The site considered here, on an outer membrane protein beta-barrel domain protein from Bacteriovoracales, poses a problem of mixed chemistry. Aromatic and aliphatic side chains on its strands and loops lie beside an arginine and two glutamates, so a binder has to cover nonpolar surface while accommodating charges of both signs. The binder is a 119-residue nanobody, numbered sequentially along its chain. All structures and outcomes are computed, and none has been tested by experiment.

Target sequence: MKRIIATIATLASAGVMAYGIGQSTHPMAEGKKLVSTEFTGITSDNGGMGVQVRYTQKVNRIFSYDAGLGISGGDRAQRFFVGADYEIYPDYLRQPRFSMKANLERAEEFDTTNTIISMAPTLSKGFNFWGKEAFPYVSMPVGLSLNSDSKSYENTISLNTGINGQLPIKGYRHLNGNLELQVGLKESFTAFVAGVTFPMN

Starting nanobody: EVQLLESGGGLVQPGGSLRLSCAASGRTFSSYFMAWFRQAPGKERELVSEIRFDDIIIYADSVKGRFTISRDNSKNTLYLQMNSLKPEDTAVYYCNALKILIFGAAEYWGQGTLVTVSS

A model of the two together, with the target as the first chain:
């Protein structure tokens, strides 16, 4: 029965792929340049596990950008992404940081290519725990996934939460760690990110 | 493009007051995030105060309660009222403007005005 193969292919479409959405939520000095290595996993679909590399630069007190690429097992082969983070309200006194992150991603999956454009309102706040700083955050990325082959599009929504902080490993406390959970709400995935960030300057 | 010119710096005794002004020329002033920075000799430039969207005002801890930032969009002028001045406030004060772009932000600096607080 050849009819089943076409049906299975249509069930494999992927949504928002804004992994590591909160990388810009921790404090960075103007001109800071960072490289992150991130382990990723998609737990709700055939996305599998992968790795990605991200470059981040803080340009000034309100604007930072990032760009990166990733590969994974499962039905996702590769992706490229770029993002722009705008600090609308700073983390100041009792006020949490409110930022808007724009993302553009191109991903190959299930023998097709999707382009994802998203906006992610994000709240974050710095806390001090036993002499260590941590920056928990919550975000709701809302996006549009464009399939290049079918010329169709779908709206995507996820809920992302995570934490940035000093890596709690002896000898590596000069590095920053990140953990993120993405919960797919509409045309998106449930996924996780675990990453380490290295300063380039 | 905007050009910024600071004025109002000078020599003042501890406990005194000064008002800095930053005149902006060029494009519409109201679309910029405006700030005052300062740089003391041998130190890095630091944020003193910022005003975003005409209603979000931020002060460095060291000046809170003593300094007041304000802007007059009809005159394209940013102000910094500095009261209860201390010797540690001695620095070159810079006016700063940021405008959000589709990608990035445009940032502009004035030439600075010297404030010296000395007995």

In the starting model, the nanobody's CDR2 meets the target from Glu87 to Tyr92, while CDR3 lies against Asn60 to Tyr65, Ala84 and Tyr86. The target's Arg61 is approached by both loops and by the framework. Each step makes one or more replacements in the template, the best design so far, and is judged against it. Replaced residues always belong to the nanobody, and the partners they contact to the target.

Leu98→Ile, in CDR3, gives a predicted gain and becomes the template. Both isomers pack against Asn60, Arg61 and Ile62, and the nanobody's Ala105 actually loses its contact with Ile62. The contacts therefore do not explain the gain, although branching nearer the backbone may suit this position.

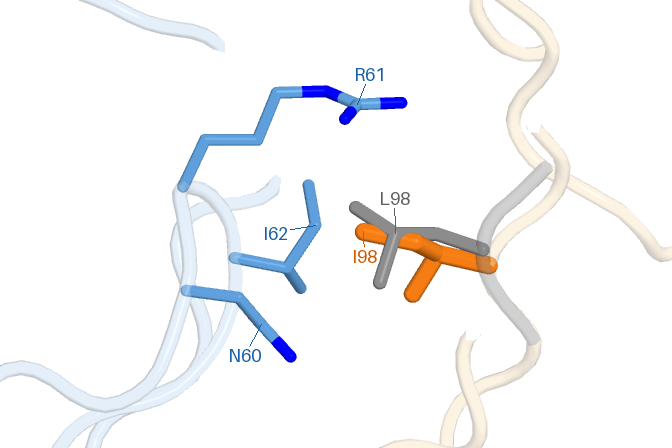
Leu98→Ile beside target Asn60, Arg61 and Ile62, with the old side chain gray, the new one orange and the target's residues blue. The close-ups each come from a single predicted structure, whose polar contacts are dashed; the description keeps to bonds found in a majority of the models.

Glu50→Thr + Ile58→Val, both in CDR2, produces a large predicted loss, and the complex can no longer be modelled with confidence. In the template, Glu50 forms a salt bridge with Arg61, and Ile58 rests on Pro90 and Tyr92. Threonine cannot supply the charge and valine offers less surface, but their effects are not separated here.

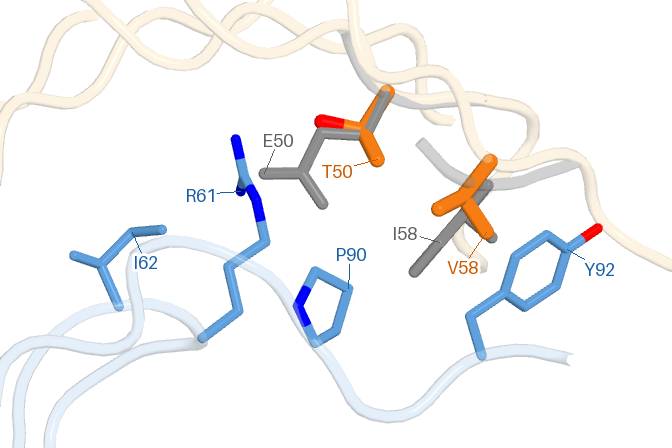
Glu50→Thr + Ile58→Val, overlaid on the template's pose, with target Arg61, Ile62, Pro90 and Tyr92.

Phe103→Gly, in CDR3, also brings a large predicted loss. The ring had covered Phe63 and Ala84 on the target's strands, whereas glycine makes no lasting contact. The nanobody shifts its pose, and its Ile102 loses a backbone hydrogen bond to Tyr86, suggesting that the ring helps hold the loop in place.

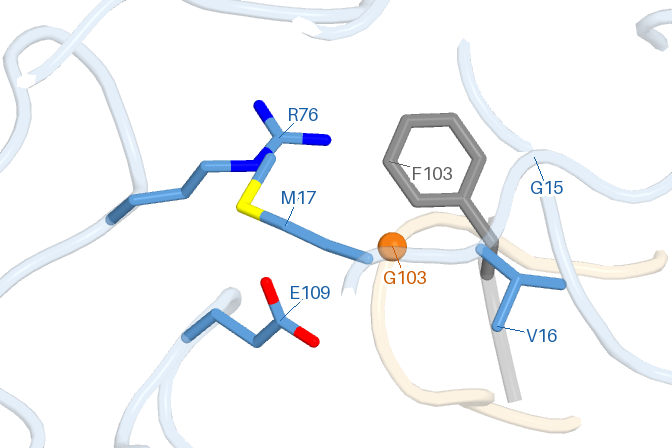
Phe103→Gly, with the template overlaid on the new pose, near target Gly15, Val16, Met17, Arg76 and Glu109.

Gly104→Ala leaves the prediction essentially unchanged and is not retained. This CDR3 position keeps its backbone hydrogen bond to Tyr86 while its neighbours trade contacts. The nanobody's Phe103 exchanges Phe63 for Gly83 and gains a backbone bond to Tyr86 as Ile102 loses one, and Ala105 takes up Phe63. The loop appears to absorb a methyl group without net benefit.

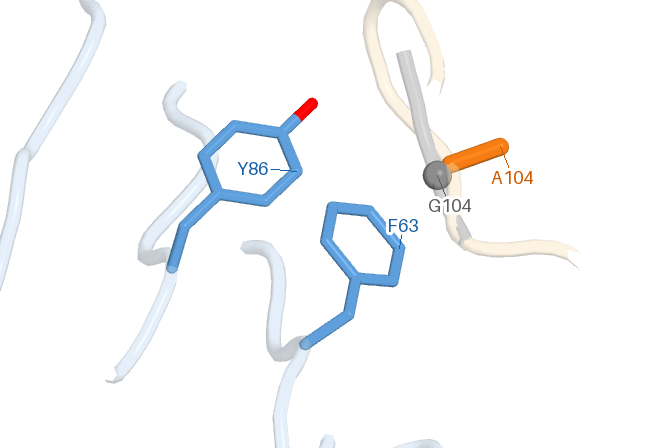
Gly104→Ala with target Phe63 and Tyr86.

With Phe103→Arg, the predicted loss is large and no reliable pose emerges. Arginine is bulky, but it offers a flexible, charged side chain to the nonpolar patch at Phe63 and Ala84. Taken with the glycine result, this suggests that the position needs hydrophobic surface as well as size.

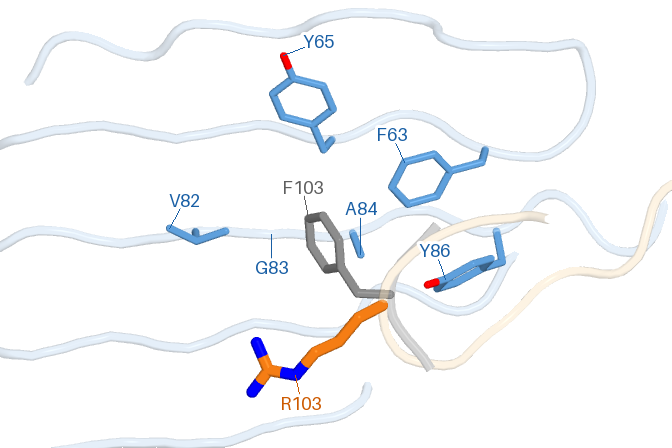
Phe103→Arg, overlaid on the template's pose, with target Phe63, Tyr65, Val82, Gly83, Ala84 and Tyr86.

Ile56→Phe + Ile58→Thr, in CDR2, yields a predicted gain and is adopted as the template. Ile56 had no persistent partner in the preceding template, whereas Phe56 reaches Tyr89, Pro90, Tyr92 and Gln95. Thr58 keeps Tyr92 but gives up Pro90, and the nanobody's Glu50 stops packing on Arg61 while retaining the salt bridge. A ring suits a loop rich in tyrosine and proline and is the likelier source of the gain, though neither replacement is tested alone.

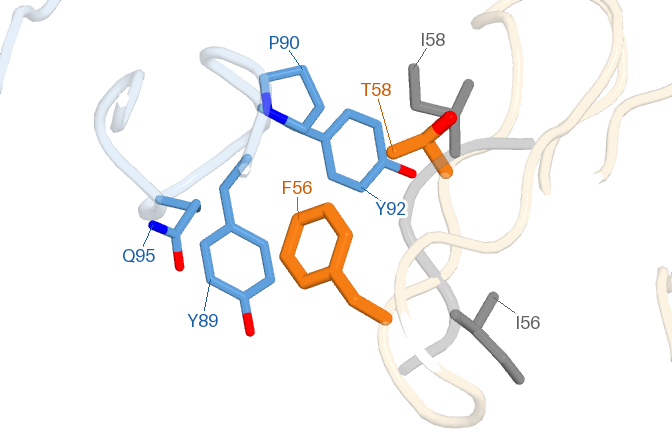
Ile56→Phe + Ile58→Thr with target Tyr89, Pro90, Tyr92 and Gln95.

Glu50→Ile incurs a large predicted loss, leaving the pose uncertain. This time the glutamate is replaced by itself, and isoleucine cannot reproduce its salt bridge with Arg61. Both neutral replacements at this position are thus consistent with a need for negative charge opposite the arginine.

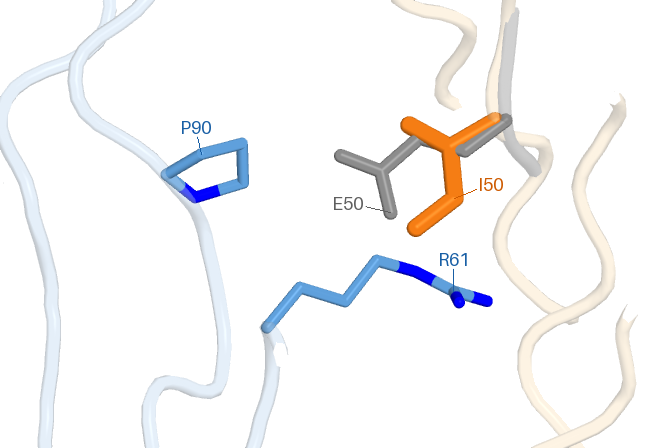
Glu50→Ile, overlaid on the template's pose, with target Arg61 and Pro90.

Phe33→Trp + Ile98→Tyr leads to a large predicted loss, with no dependable model of the complex. Phe33, in CDR1, packs on Ile62 and makes a backbone hydrogen bond with Arg61, while Ile98 touches both residues and Asn60. Enlarging two side chains around the same short segment may crowd it, but either could be responsible.

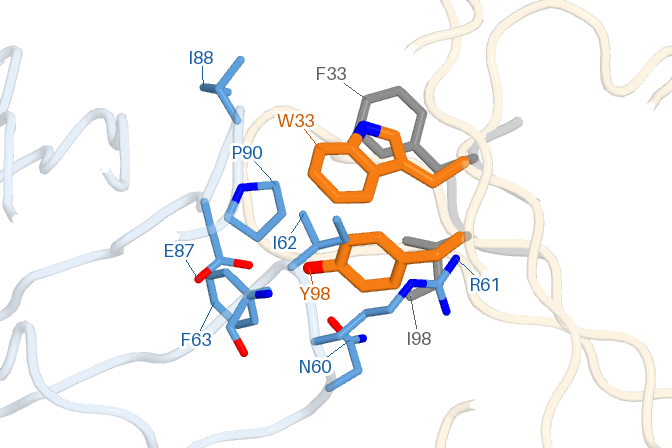
Phe33→Trp + Ile98→Tyr, overlaid on the template's pose, with target residues including Asn60, Arg61 and Ile62.

Phe103→Gly, now made in the template carrying Phe56 and Thr58, again gives a large predicted loss, this time without a trustworthy pose. Here the phenylalanine only grazes Tyr86, so its contacts do not account for the size of the effect. The ring may also support the shape of CDR3, which glycine would make more flexible.

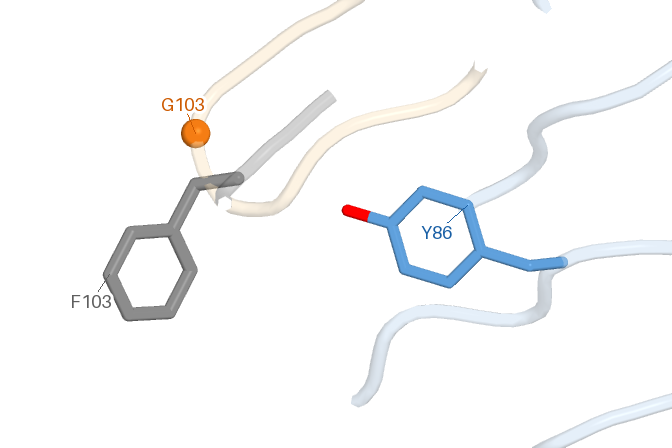
Phe103→Gly, overlaid on the template's pose, with target Tyr86.

Thr28→Gly + Ile57→Thr + Tyr59→Lys achieves a predicted gain, and all three are carried forward. Little changes at the replaced positions. Residue 28, in CDR1, has no steady partner in either form, while in CDR2 residue 57 still brushes Tyr92 and residue 59 keeps its backbone hydrogen bond to it. Elsewhere, the nanobody's Arg52 gains packing on Tyr89 and its Phe103 on Val82. The benefit may be indirect and cannot be assigned to one replacement.

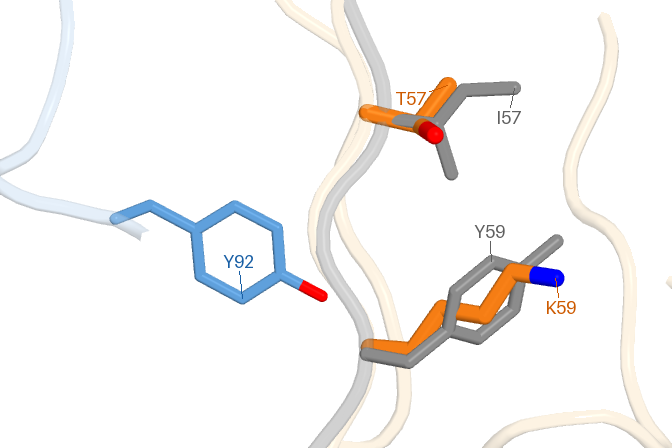
Ile57→Thr + Tyr59→Lys with target Tyr92.

For Phe53→Arg + Phe56→Tyr + Leu101→Gly, the result is a large predicted loss and an unresolved pose. Phe53, in CDR2, had packed on Ile88 and Tyr89, Phe56 on the loop from Tyr89 to Gln95, and Leu101, in CDR3, had made a backbone hydrogen bond with Tyr86. A charge in place of a ring, an added hydroxyl and a looser backbone are all possible causes.

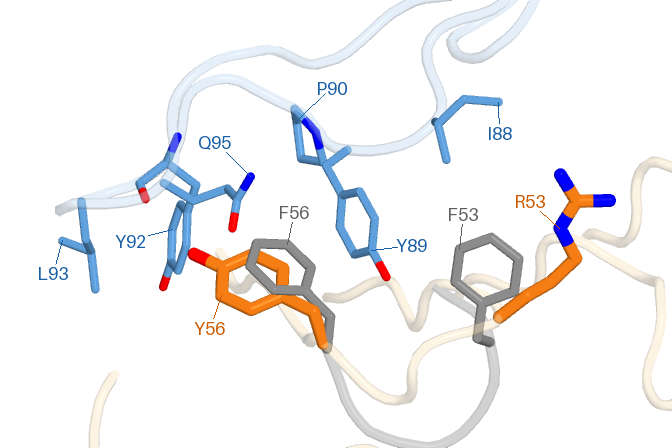
Phe53→Arg + Phe56→Tyr from this step, overlaid on the template's pose, with target residues including Ile88, Tyr89, Pro90 and Tyr92.

Phe33→Met + Phe53→Trp + Ala105→Ile likewise causes a large predicted loss, with no convincing placement of the nanobody. The original residues pack on Ile62, on Ile88 and Tyr89, and on Phe63, respectively. All three replacements remain hydrophobic, which suggests that shape matters at one or more of these positions.

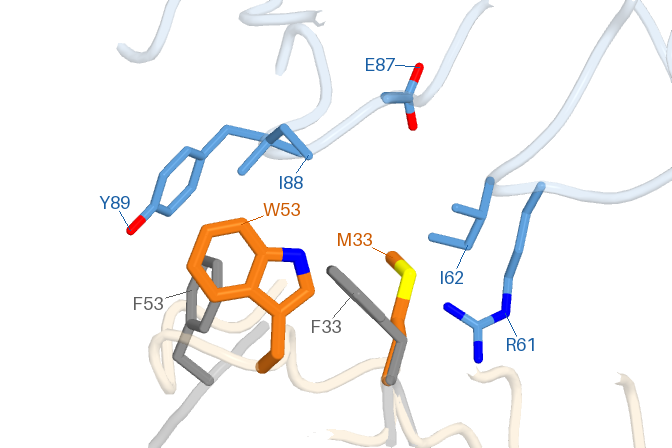
Phe33→Met + Phe53→Trp from this step, overlaid on the template's pose, with target Arg61, Ile62, Glu87, Ile88 and Tyr89.

Phe56→Trp is about neutral in the prediction, so phenylalanine stays. The indole contacts the same Tyr89, Pro90, Tyr92 and Gln95. There is evidently room for a larger ring, but it finds no new partner.

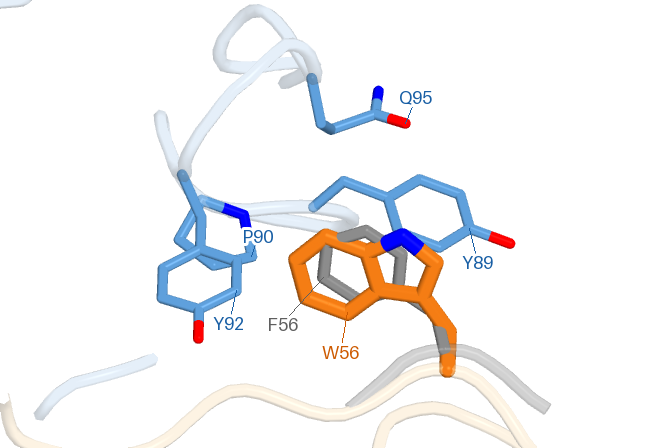
Phe56→Trp with target Tyr89, Pro90, Tyr92 and Gln95.

A large predicted loss follows Glu107→His, in CDR3. The glutamate sits near the like-charged Glu30, so removing it might seem helpful, but histidine only skims Asn60, and the nanobody's Arg52 and Phe53 both lose their packing on Tyr89. Glu107 formed a salt bridge with Arg61 in the starting model and may still favor that arginine electrostatically, although the template's contacts do not establish this.

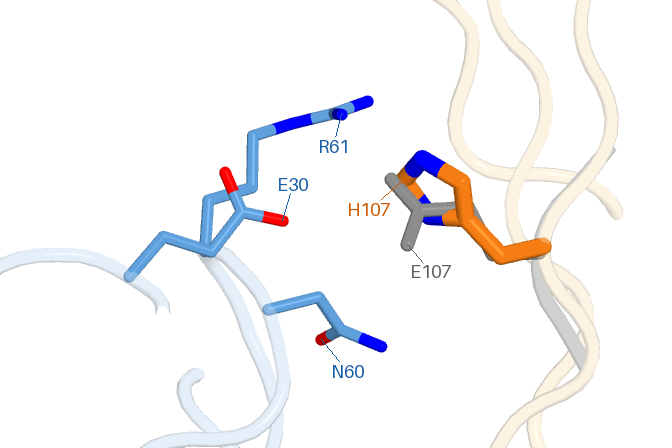
Glu107→His with target Glu30, Asn60 and Arg61.

Ile100→Met, in CDR3, comes out as a large predicted loss, and the pose becomes unreliable. Isoleucine packs on both Ile62 and Tyr86, linking two segments of the target. Methionine is similarly nonpolar but unbranched and more flexible, so a compact, rigid shape is probably what fits here.

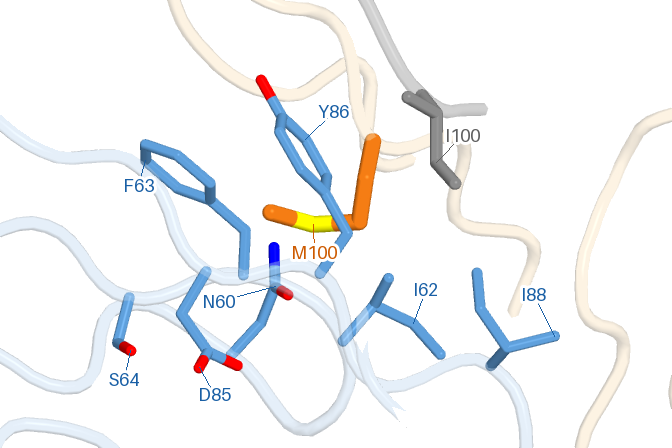
Ile100→Met, overlaid on the template's pose, with target residues including Ile62 and Tyr86.

Arg52→Leu + Thr57→Val + Thr58→Tyr, all in CDR2, results in a large predicted loss and no credible pose. Although close to the like-charged Arg61, Arg52 forms a salt bridge with Glu87, hydrogen bonds to the backbone of Glu87 and Ile88, and packs on Tyr89 and Pro90. Leucine cannot make those polar interactions, which plausibly explains the loss, but the replacements at 57 and 58, both beside Tyr92, may contribute.

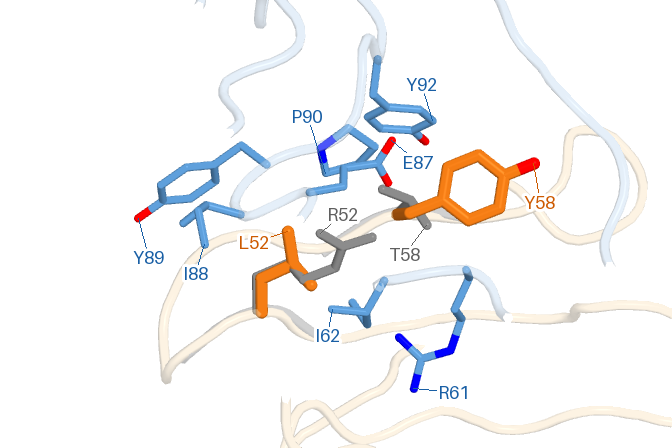
Arg52→Leu + Thr58→Tyr from this step, overlaid on the template's pose, with target residues including Arg61, Glu87, Ile88 and Tyr92.

The best design overall carries Thr28→Gly + Ile56→Phe + Ile57→Thr + Ile58→Thr + Tyr59→Lys + Leu98→Ile. It represents a large predicted gain over the start, and its interface is modelled with confidence.

Final nanobody: EVQLLESGGGLVQPGGSLRLSCAASGRGFSSYFMAWFRQAPGKERELVSEIRFDDFTTKADSVKGRFTISRDNSKNTLYLQMNSLKPEDTAVYYCNAIKILIFGAAEYWGQGTLVTVSS

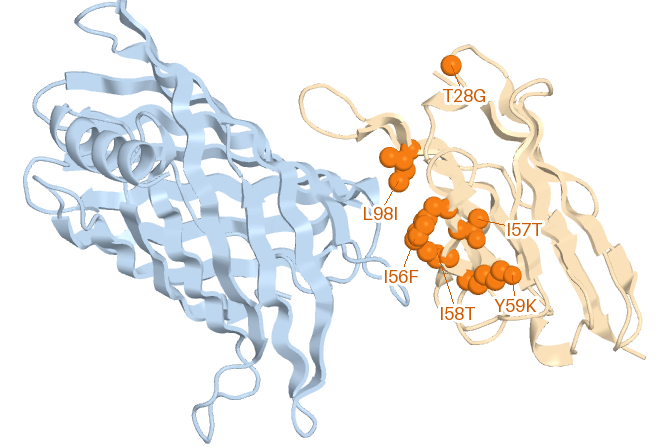
The whole final complex, with the target pale blue, the nanobody pale orange and side chains that differ from the start as orange spheres.

Against this target, the predictions favor a binder that answers the charges and fits the nonpolar patches closely. The target's Arg61 calls for an acidic partner at nanobody position 50, and Glu107 is best kept despite its proximity to Glu30. Arginine at 52 suits Glu87 and the adjacent backbone, although it is never tested alone. Isoleucine is preferred at 98 and 100, around the target's Ile62, and phenylalanine at 103, over Phe63, Tyr65, Val82 and Ala84, with the CDR3 backbone hydrogen bonding to Tyr86. The loop from Tyr89 to Gln95 accepts phenylalanine or tryptophan at 56 about equally well, while the phenylalanines at 33 and 53 are worth retaining, on the weaker evidence of combined replacements. The predictions argue against neutralizing position 50, placing glycine or arginine at 103, and assuming that one hydrophobic side chain can stand in for another.